The target is a helicase, possibly a single domain of the full protein, and the binder is a 121-residue nanobody. The binding site combines several helical stretches with adjoining loops and the C-terminal end of the target chain. All structures and outcomes here come from a model that predicts structures, and nothing was measured at the bench.

Target sequence: MSRPFARNRASDARQLARLIRTGTKRTLKAARALREICEAYGVHLPELRVRQGRITLGACRVDDAVRLARLLGAPSPGPDVPDADAVRDLLVQAFSAATGGGTLDVSVREKASDVVELGALDARAARRLIGALRF

Starting nanobody: ELQLVESGGGLVQAGGSLTVSCAASGFTLSDYNMGWSRQAPGKERELVAGIVFDGFKRYADTVKGRFTISRDNAKNTLYLQMNSLKPEDTAMYYCARINGGLGALLQGSYWGQGTQVTVSG

Predicted complex (target, then binder):
Amino acid sequence: MSRPFARNRASDARQLARLIRTGTKRTLKAARALREICEAYGVHLPELRVRQGRITLGACRVDDAVRLARLLGAPSPGPDVPDADAVRDLLVQAFSAATGGGTLDVSVREKASDVVELGALDARAARRLIGALRF
Amino acid sequence: ELQLVESGGGLVQAGGSLTVSCAASGFTLSDYNMGWSRQAPGKERELVAGIVFDGFKRYADTVKGRFTISRDNAKNTLYLQMNSLKPEDTAMYYCARINGGLGALLQGSYWGQGTQVTVSG
């Protein structure tokens, strides 16, 4: 006298576990590819890692953020070193243009004029970024 | 008034070498990501080589080791040196100013009119 719902729970759990494993595998693959392409271009993202199913890009120096924006097609910011707010806007706009409207949540630390926080990407957004950079 | 003018194409024997050039006017070449694409008759246009604004270079797997992209900023000119040419390299070669990253070469680029490269043998 087993309930069909109880057996369906076991099957649903196996399906969910499979989906989670597939999603984790895709995220790890995207993170490796993104790390490799950033290294190849000389963009230093020392805090890049996978956390909770997302790719956390972490903080980077303003120079690296500018270089990433320029690799995505942004115009030169000029001869002076731009402040972190200007670099944030440059990178957000370049990312959006290069990925067809993608969103990158870049934020500026309170008094750290040489560092920006790049936020995190899911695997799809990371693949769009890789596609914009990869030849 | 923005212009890209390719030149230097021609007929060459298999195993030979050829350099094609792209003279740019109306903009500073080193401010942009630039590249070469090619299209053979009856085929879709494909990526060949790209150079980012600071000189970093990328190549399609089919030409890696045989082709070299370069630029002369003083002449505002982009080059593609092609060595060990094969009949499969026969195509119209196009210079491009890329609107975006190198991955956007075929989608968001401004193109020249092309120069024909024909490899016989």

Residues are numbered sequentially along each chain, not by an antibody scheme. On the target, helices supply Ala40, Tyr41, Arg67, Arg70 to Leu72 and Gly131 to Leu133, while loops supply Gly73 to Ser76, Arg134 and Phe135.

In the starting nanobody, the backbone of CDR1 residue Asp31 hydrogen-bonds to target Arg70. In CDR2, Val52 and Phe53 cover target Leu71, Asp54 pairs with target Arg67, and Phe56 lies against target Ala40 and Tyr41. CDR3 makes backbone hydrogen bonds through Gly101 and Gly103, and binder Leu47, Arg58, Leu102 and Leu105 gather around target Phe135. Each candidate carries one or two swaps in the nanobody and is compared with the template, meaning the best design so far, initially the starting sequence.

D31Y + G100V is expected to hurt. In the template, binder Asp31 bonds to target Arg70 through its backbone, and Gly100 only grazes target Leu71, Leu72 and Gly73. The candidate cannot be placed reliably on the target, so its contacts are unknown. A branched valine may crowd or stiffen CDR3, but the pair does not separate the two swaps.

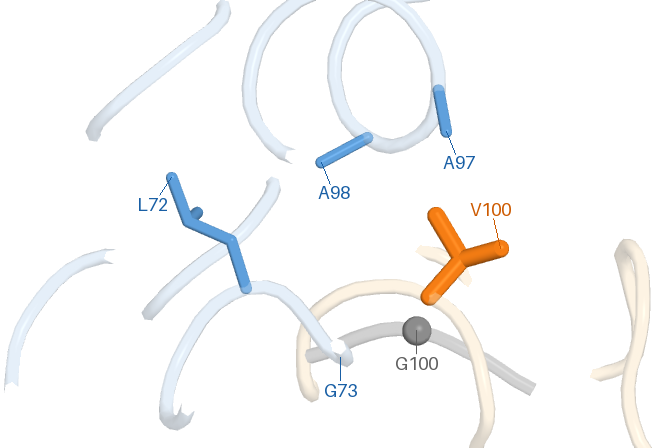
G100V near target Leu72 and Gly73, with the old side chain in gray, the new one in orange and target residues in blue. Dashes in these pictures mark polar contacts in a single prediction; the text counts only contacts that most of the models share.

F53V + G103Q is expected to hurt badly. Binder Phe53 rests on target Arg70 and Leu71, while Gly103 bonds backbone to backbone with target Ala132 and Arg134. No dependable binding geometry remains after the swaps. Valine has less reach than an aromatic ring, and glutamine adds bulk where two backbones meet, so either could be responsible.

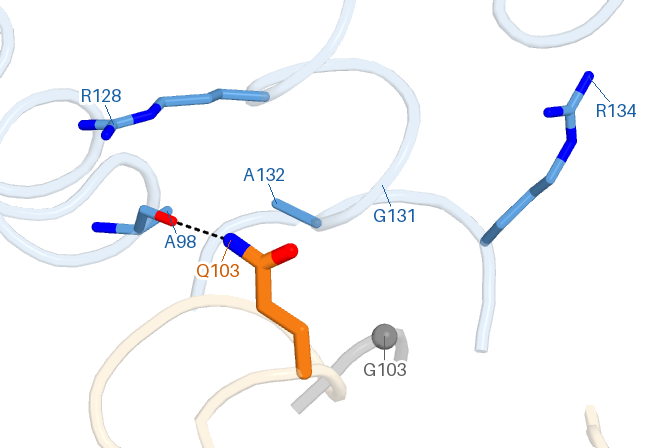
G103Q beside target Gly131, Ala132 and Arg134.

On its own, V52L is expected to hurt severely. The binder's Val52 sits against target Leu71, whereas the leucine version has no well-defined position on the target. Both side chains are hydrophobic, which suggests that shape matters here: leucine is longer and branches farther from the backbone, and it may not fit the same space.

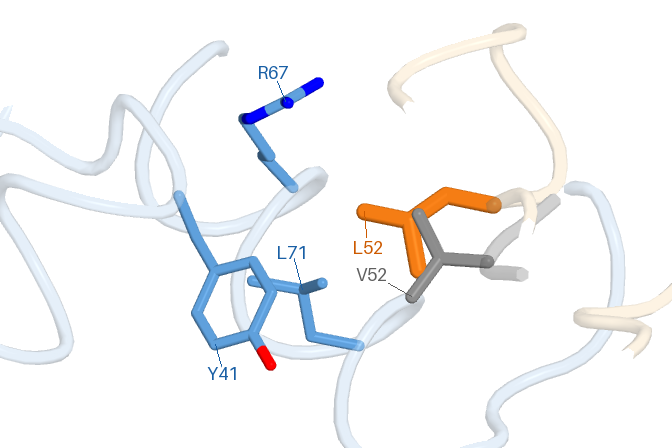
V52L with target Tyr41, Arg67 and Leu71.

The candidate F53K + G101K should hurt a great deal. It replaces the binder ring that covers target Arg70 and Leu71, along with the glycine whose backbone bonds to that of target Leu72. The resulting complex is too uncertain to interpret. Added positive charge near the target's arginines is a plausible liability, as are lost packing and crowding in CDR3.

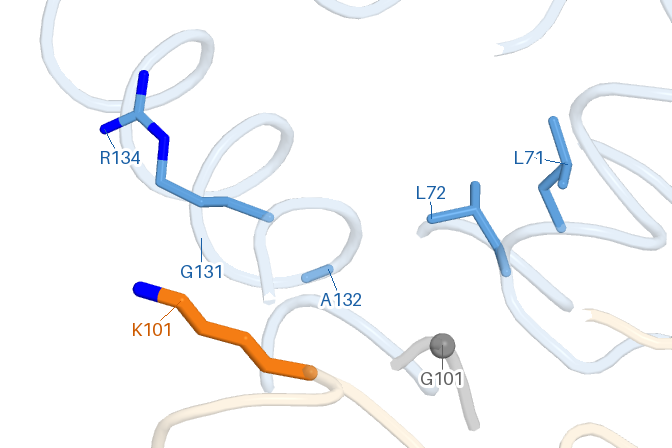
G101K, laid onto the template's pose, near target Leu71, Leu72 and Arg134.

Combining D31E + G103A is expected to hurt. Both binder positions use their backbones in the template, Asp31 toward target Arg70 and Gly103 toward target Ala132 and Arg134, and the candidate yields no trustworthy arrangement to compare. Glutamate preserves the charge, so one possible reading is that even a methyl group is unwelcome at position 103, although neither swap is tested alone.

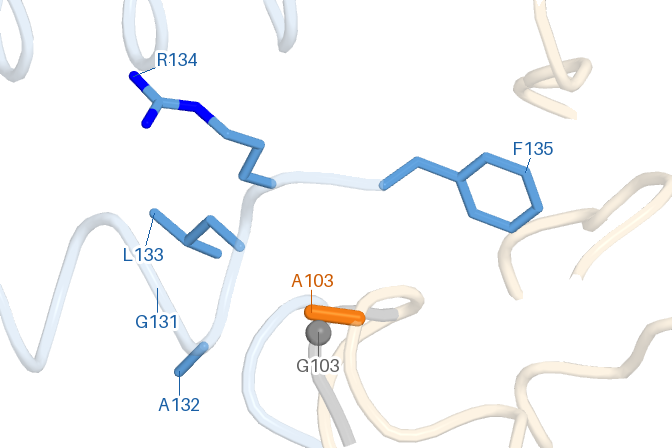
G103A alongside the target stretch from Gly131 to Phe135.

D31Y + Y59W is expected to make little difference, and the template stays. Binder Tyr31 keeps the hydrogen bond to target Arg70, as it can when the bond uses the backbone. Trp59 skims target Phe135 just as Tyr59 does. Since D31Y is tolerated here, G100V becomes the likelier cause of the first candidate's setback.

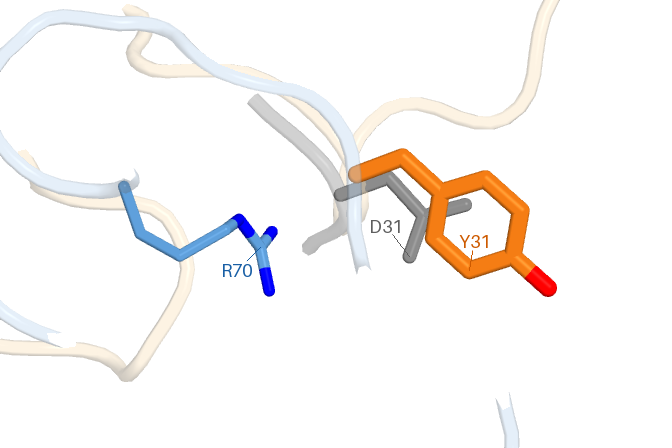
D31Y next to target Arg70.

The single swap R58I is expected to hurt. Binder Arg58 lies against target Phe135, but with isoleucine the nanobody's placement becomes uncertain. Arginine can offer an aromatic ring both a long aliphatic stem and a flat, charged tip. The shorter, branched isoleucine probably cannot reproduce that contact, despite being more hydrophobic.

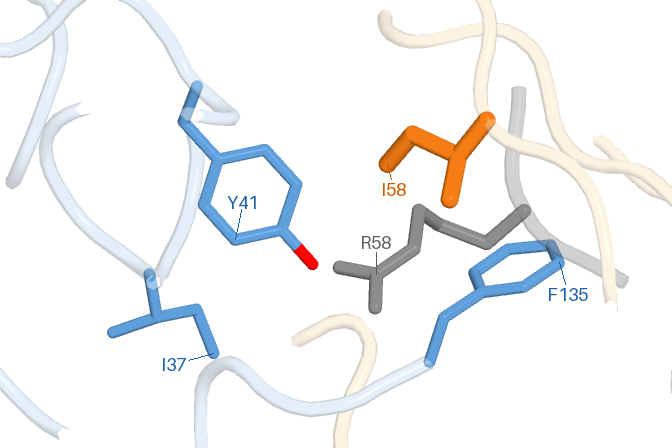
R58I with target Ile37, Tyr41 and Phe135.

F56M + L102D should neither help nor hurt appreciably, and it is not carried forward. Binder Met56 retains target Tyr41 but gives up Ala40. Where Leu102 presses on target Phe135, Asp102 only brushes Gly131, Arg134 and Phe135. The nanobody also shifts, losing the backbone bonds from its Gly101 to target Leu72 and its Gly103 to target Ala132, plus the contact of its Leu105 with Phe135. The contacts do not explain why these losses cost so little.

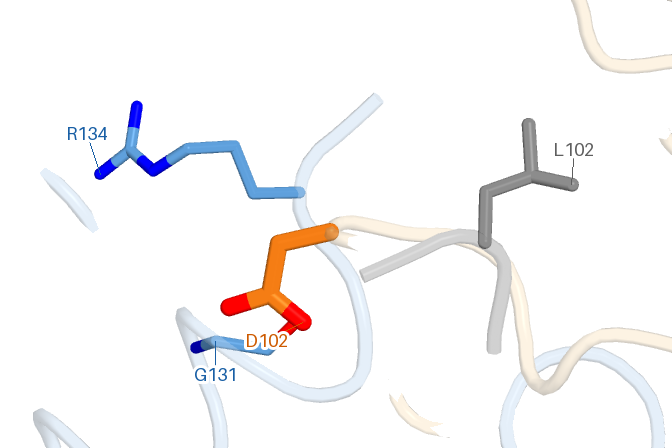
L102D near target Gly131 and Arg134, with the template laid onto the candidate's pose.

Together, V52L + Y59M are expected to hurt heavily. The template's Val52 contacts target Leu71, and its Tyr59 is only at the fringe of target Phe135. The candidate does not settle into a credible complex. Because V52L alone has a similarly large effect, it is enough to account for this one, and the influence of Y59M remains unknown.

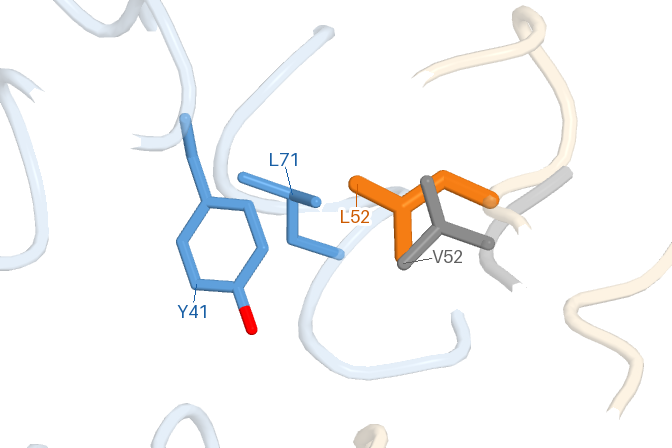
V52L shown with target Tyr41 and Leu71.

With R58V + G100Y, the swaps are expected to hurt greatly. Binder Arg58 normally leans on target Phe135, and Gly100 lies just within reach of target Leu71 to Gly73. No new contacts can be assigned with confidence. Valine may share isoleucine's lack of reach at position 58, and tyrosine may be too large for position 100.

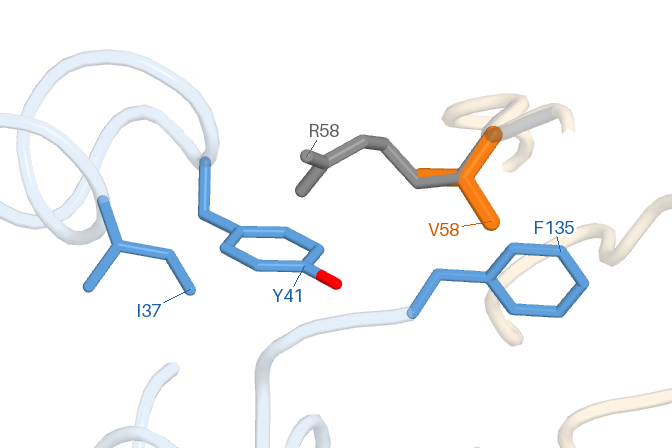
R58V, laid onto the template's pose, with target Ile37, Tyr41 and Phe135.

L29F + G108S is expected to help, and this candidate becomes the template. Neither binder position touches the target consistently, before or after the swaps. Elsewhere, however, binder Asp31 gains a salt bridge with target Arg70. The benefit may therefore be indirect, through the way the loops are held, and it cannot be assigned to either swap alone.

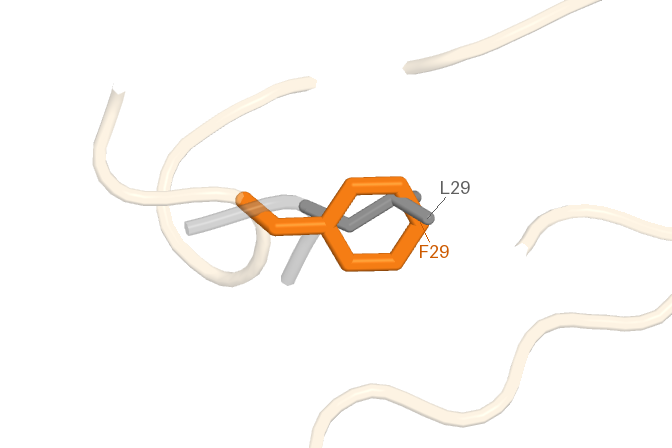
L29F, with no target residue close enough to be drawn.

D54V is expected to hurt sharply. The swap removes the carboxylate through which binder Asp54 forms a salt bridge with target Arg67, and the nanobody no longer has a reliable bound position. Valine is of similar size but cannot balance the arginine's charge, which suggests that this ion pair is an important anchor for CDR2.

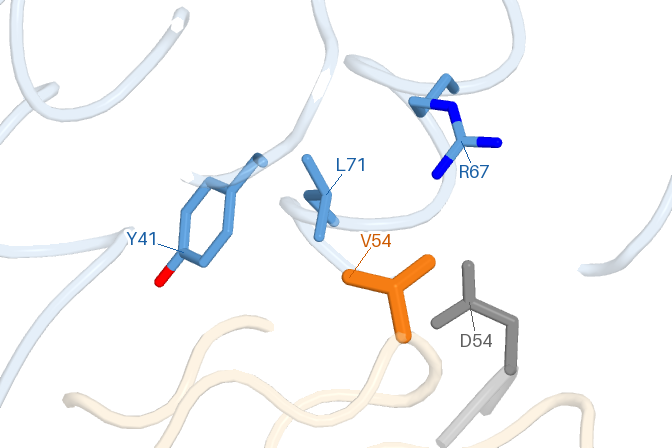
D54V with target Tyr41, Arg67 and Leu71.

The swap F56I is expected to help and joins the template. Binder Phe56 contacts both Ala40 and Tyr41 of the target, while Ile56 keeps only Tyr41. In exchange, binder Arg58 now also lies against Tyr41, and binder Leu102 gains a backbone-to-backbone hydrogen bond with target Ala132. The compact isoleucine may let the surrounding interface seat better, even though it covers less of the target itself.

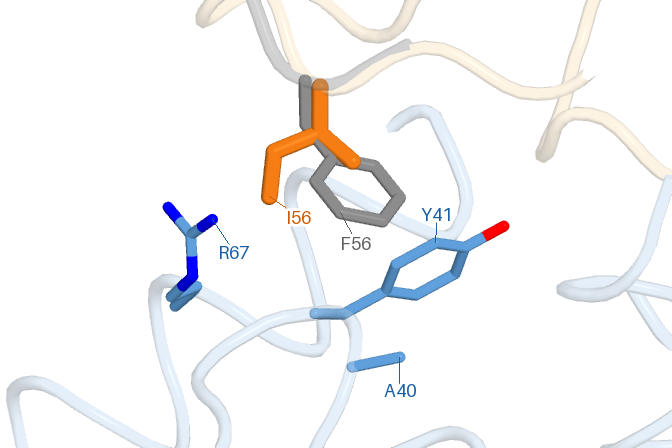
F56I beside target Ala40, Tyr41 and Arg67.

G50E + I56L is expected to hurt substantially. Binder Gly50 scarcely meets target Phe135, whereas Glu50 presses against it and hydrogen-bonds to target Tyr41. Leu56 stays on Tyr41, which also gains packing from binder Val52 and Leu102 and a hydrogen bond from Arg58. However, binder Asn33 loses its hydrogen bond to the backbone of target Leu71, Phe53 leaves that same leucine, and Gly103 loses its backbone bond to target Arg134. The gains around Tyr41 seem to come at the expense of more valuable contacts, though neither swap is isolated.

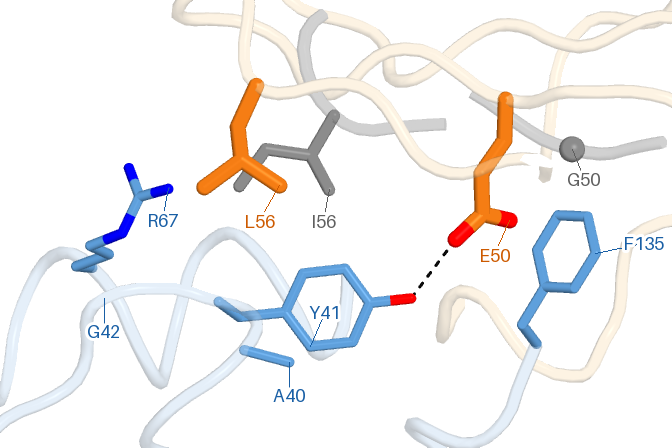
I56L and G50E with target Ala40, Tyr41, Arg67 and Phe135.

The pair S30Y + K57A is expected to help, so both swaps enter the template. Binder Ser30 makes only glancing contact with target Arg70, but Tyr30 hydrogen-bonds to it through the backbone and also rests on target Ser76. Binder position 57 has no persistent target contact as lysine or alanine, and binder Leu105 loses its contact with target Phe135. The wider reach of CDR1 is a plausible source of the gain, but removing the lysine could also contribute.

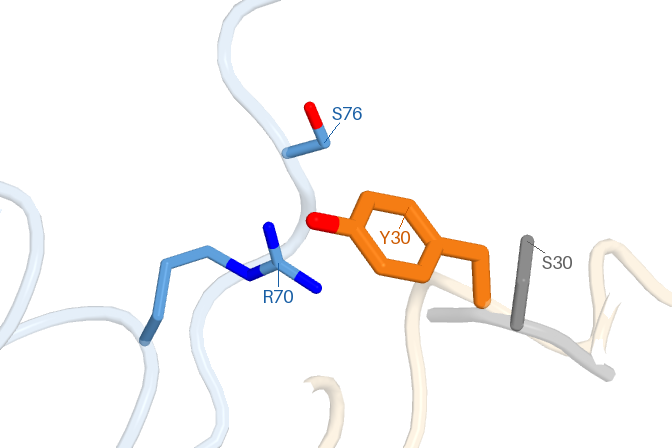
S30Y with target Arg70 and Ser76.

G100N + L102Y is expected to hurt considerably. In the template, binder Gly100 lightly touches target Leu71 to Gly73, and Leu102 combines a backbone bond to target Ala132 with packing against Phe135. The candidate's binding mode is unresolved. Every candidate that replaces Gly100 fares worse, consistent with a need for glycine there, but each also carries a second swap.

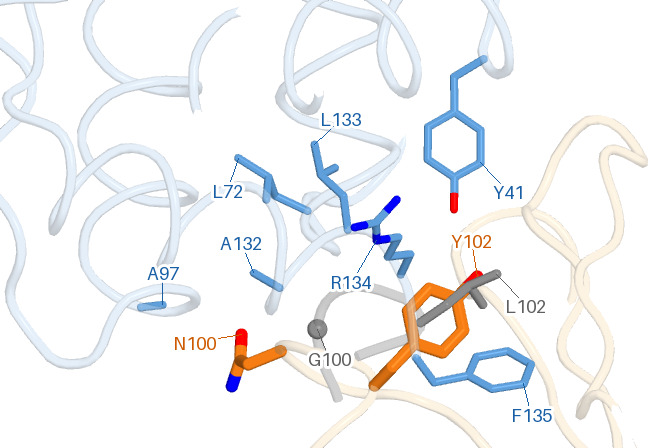
L102Y and G100N, laid onto the template's pose, near target Tyr41, Leu72, Ala132 and Phe135.

The best design of the series carries L29F + S30Y + F56I + K57A + G108S. It ranks far above the starting nanobody, and its interface is predicted with confidence.

Final sequence: ELQLVESGGGLVQAGGSLTVSCAASGFTFYDYNMGWSRQAPGKERELVAGIVFDGIARYADTVKGRFTISRDNAKNTLYLQMNSLKPEDTAMYYCARINGGLGALLQSSYWGQGTQVTVSG

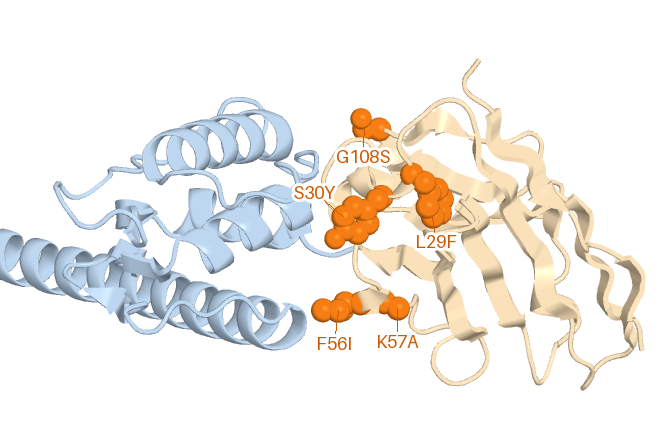
The whole final complex, with the target in pale blue, the binder in pale orange and side chains that differ from the start as orange spheres.

The predictions favor a binder that covers target Leu71 and Phe135 with closely fitted side chains and surrounds them with polar contacts. In CDR2, that means a small branched Val52 on Leu71, an aromatic Phe53 across Arg70 and Leu71, and an acidic Asp54 opposite target Arg67. Compact Ile56 is preferred to phenylalanine against target Tyr41. The long side chain of binder Arg58 spans target Tyr41, Arg134 and Phe135, while binder Leu47 and Leu102 give Phe135 hydrophobic cover.

In CDR3, the favored arrangement relies on backbone hydrogen bonds, from Gly101 to target Leu72 and from Leu102 and Gly103 to target Ala132. Glycine appears safest at binder positions 100, 101 and 103, although that evidence comes from paired swaps. In the best design's CDR1, Tyr30 reaches target Arg70 and Ser76, Asp31 now lies on target Pro75 and bonds to the Ser76 backbone, and Asn33 bonds to the backbone of target Leu71.

The predictions disfavor leucine at binder position 52, valine in place of the acid at 54, short branched residues at 58, and extra contact with target Tyr41 that comes at the cost of the hold on Leu71.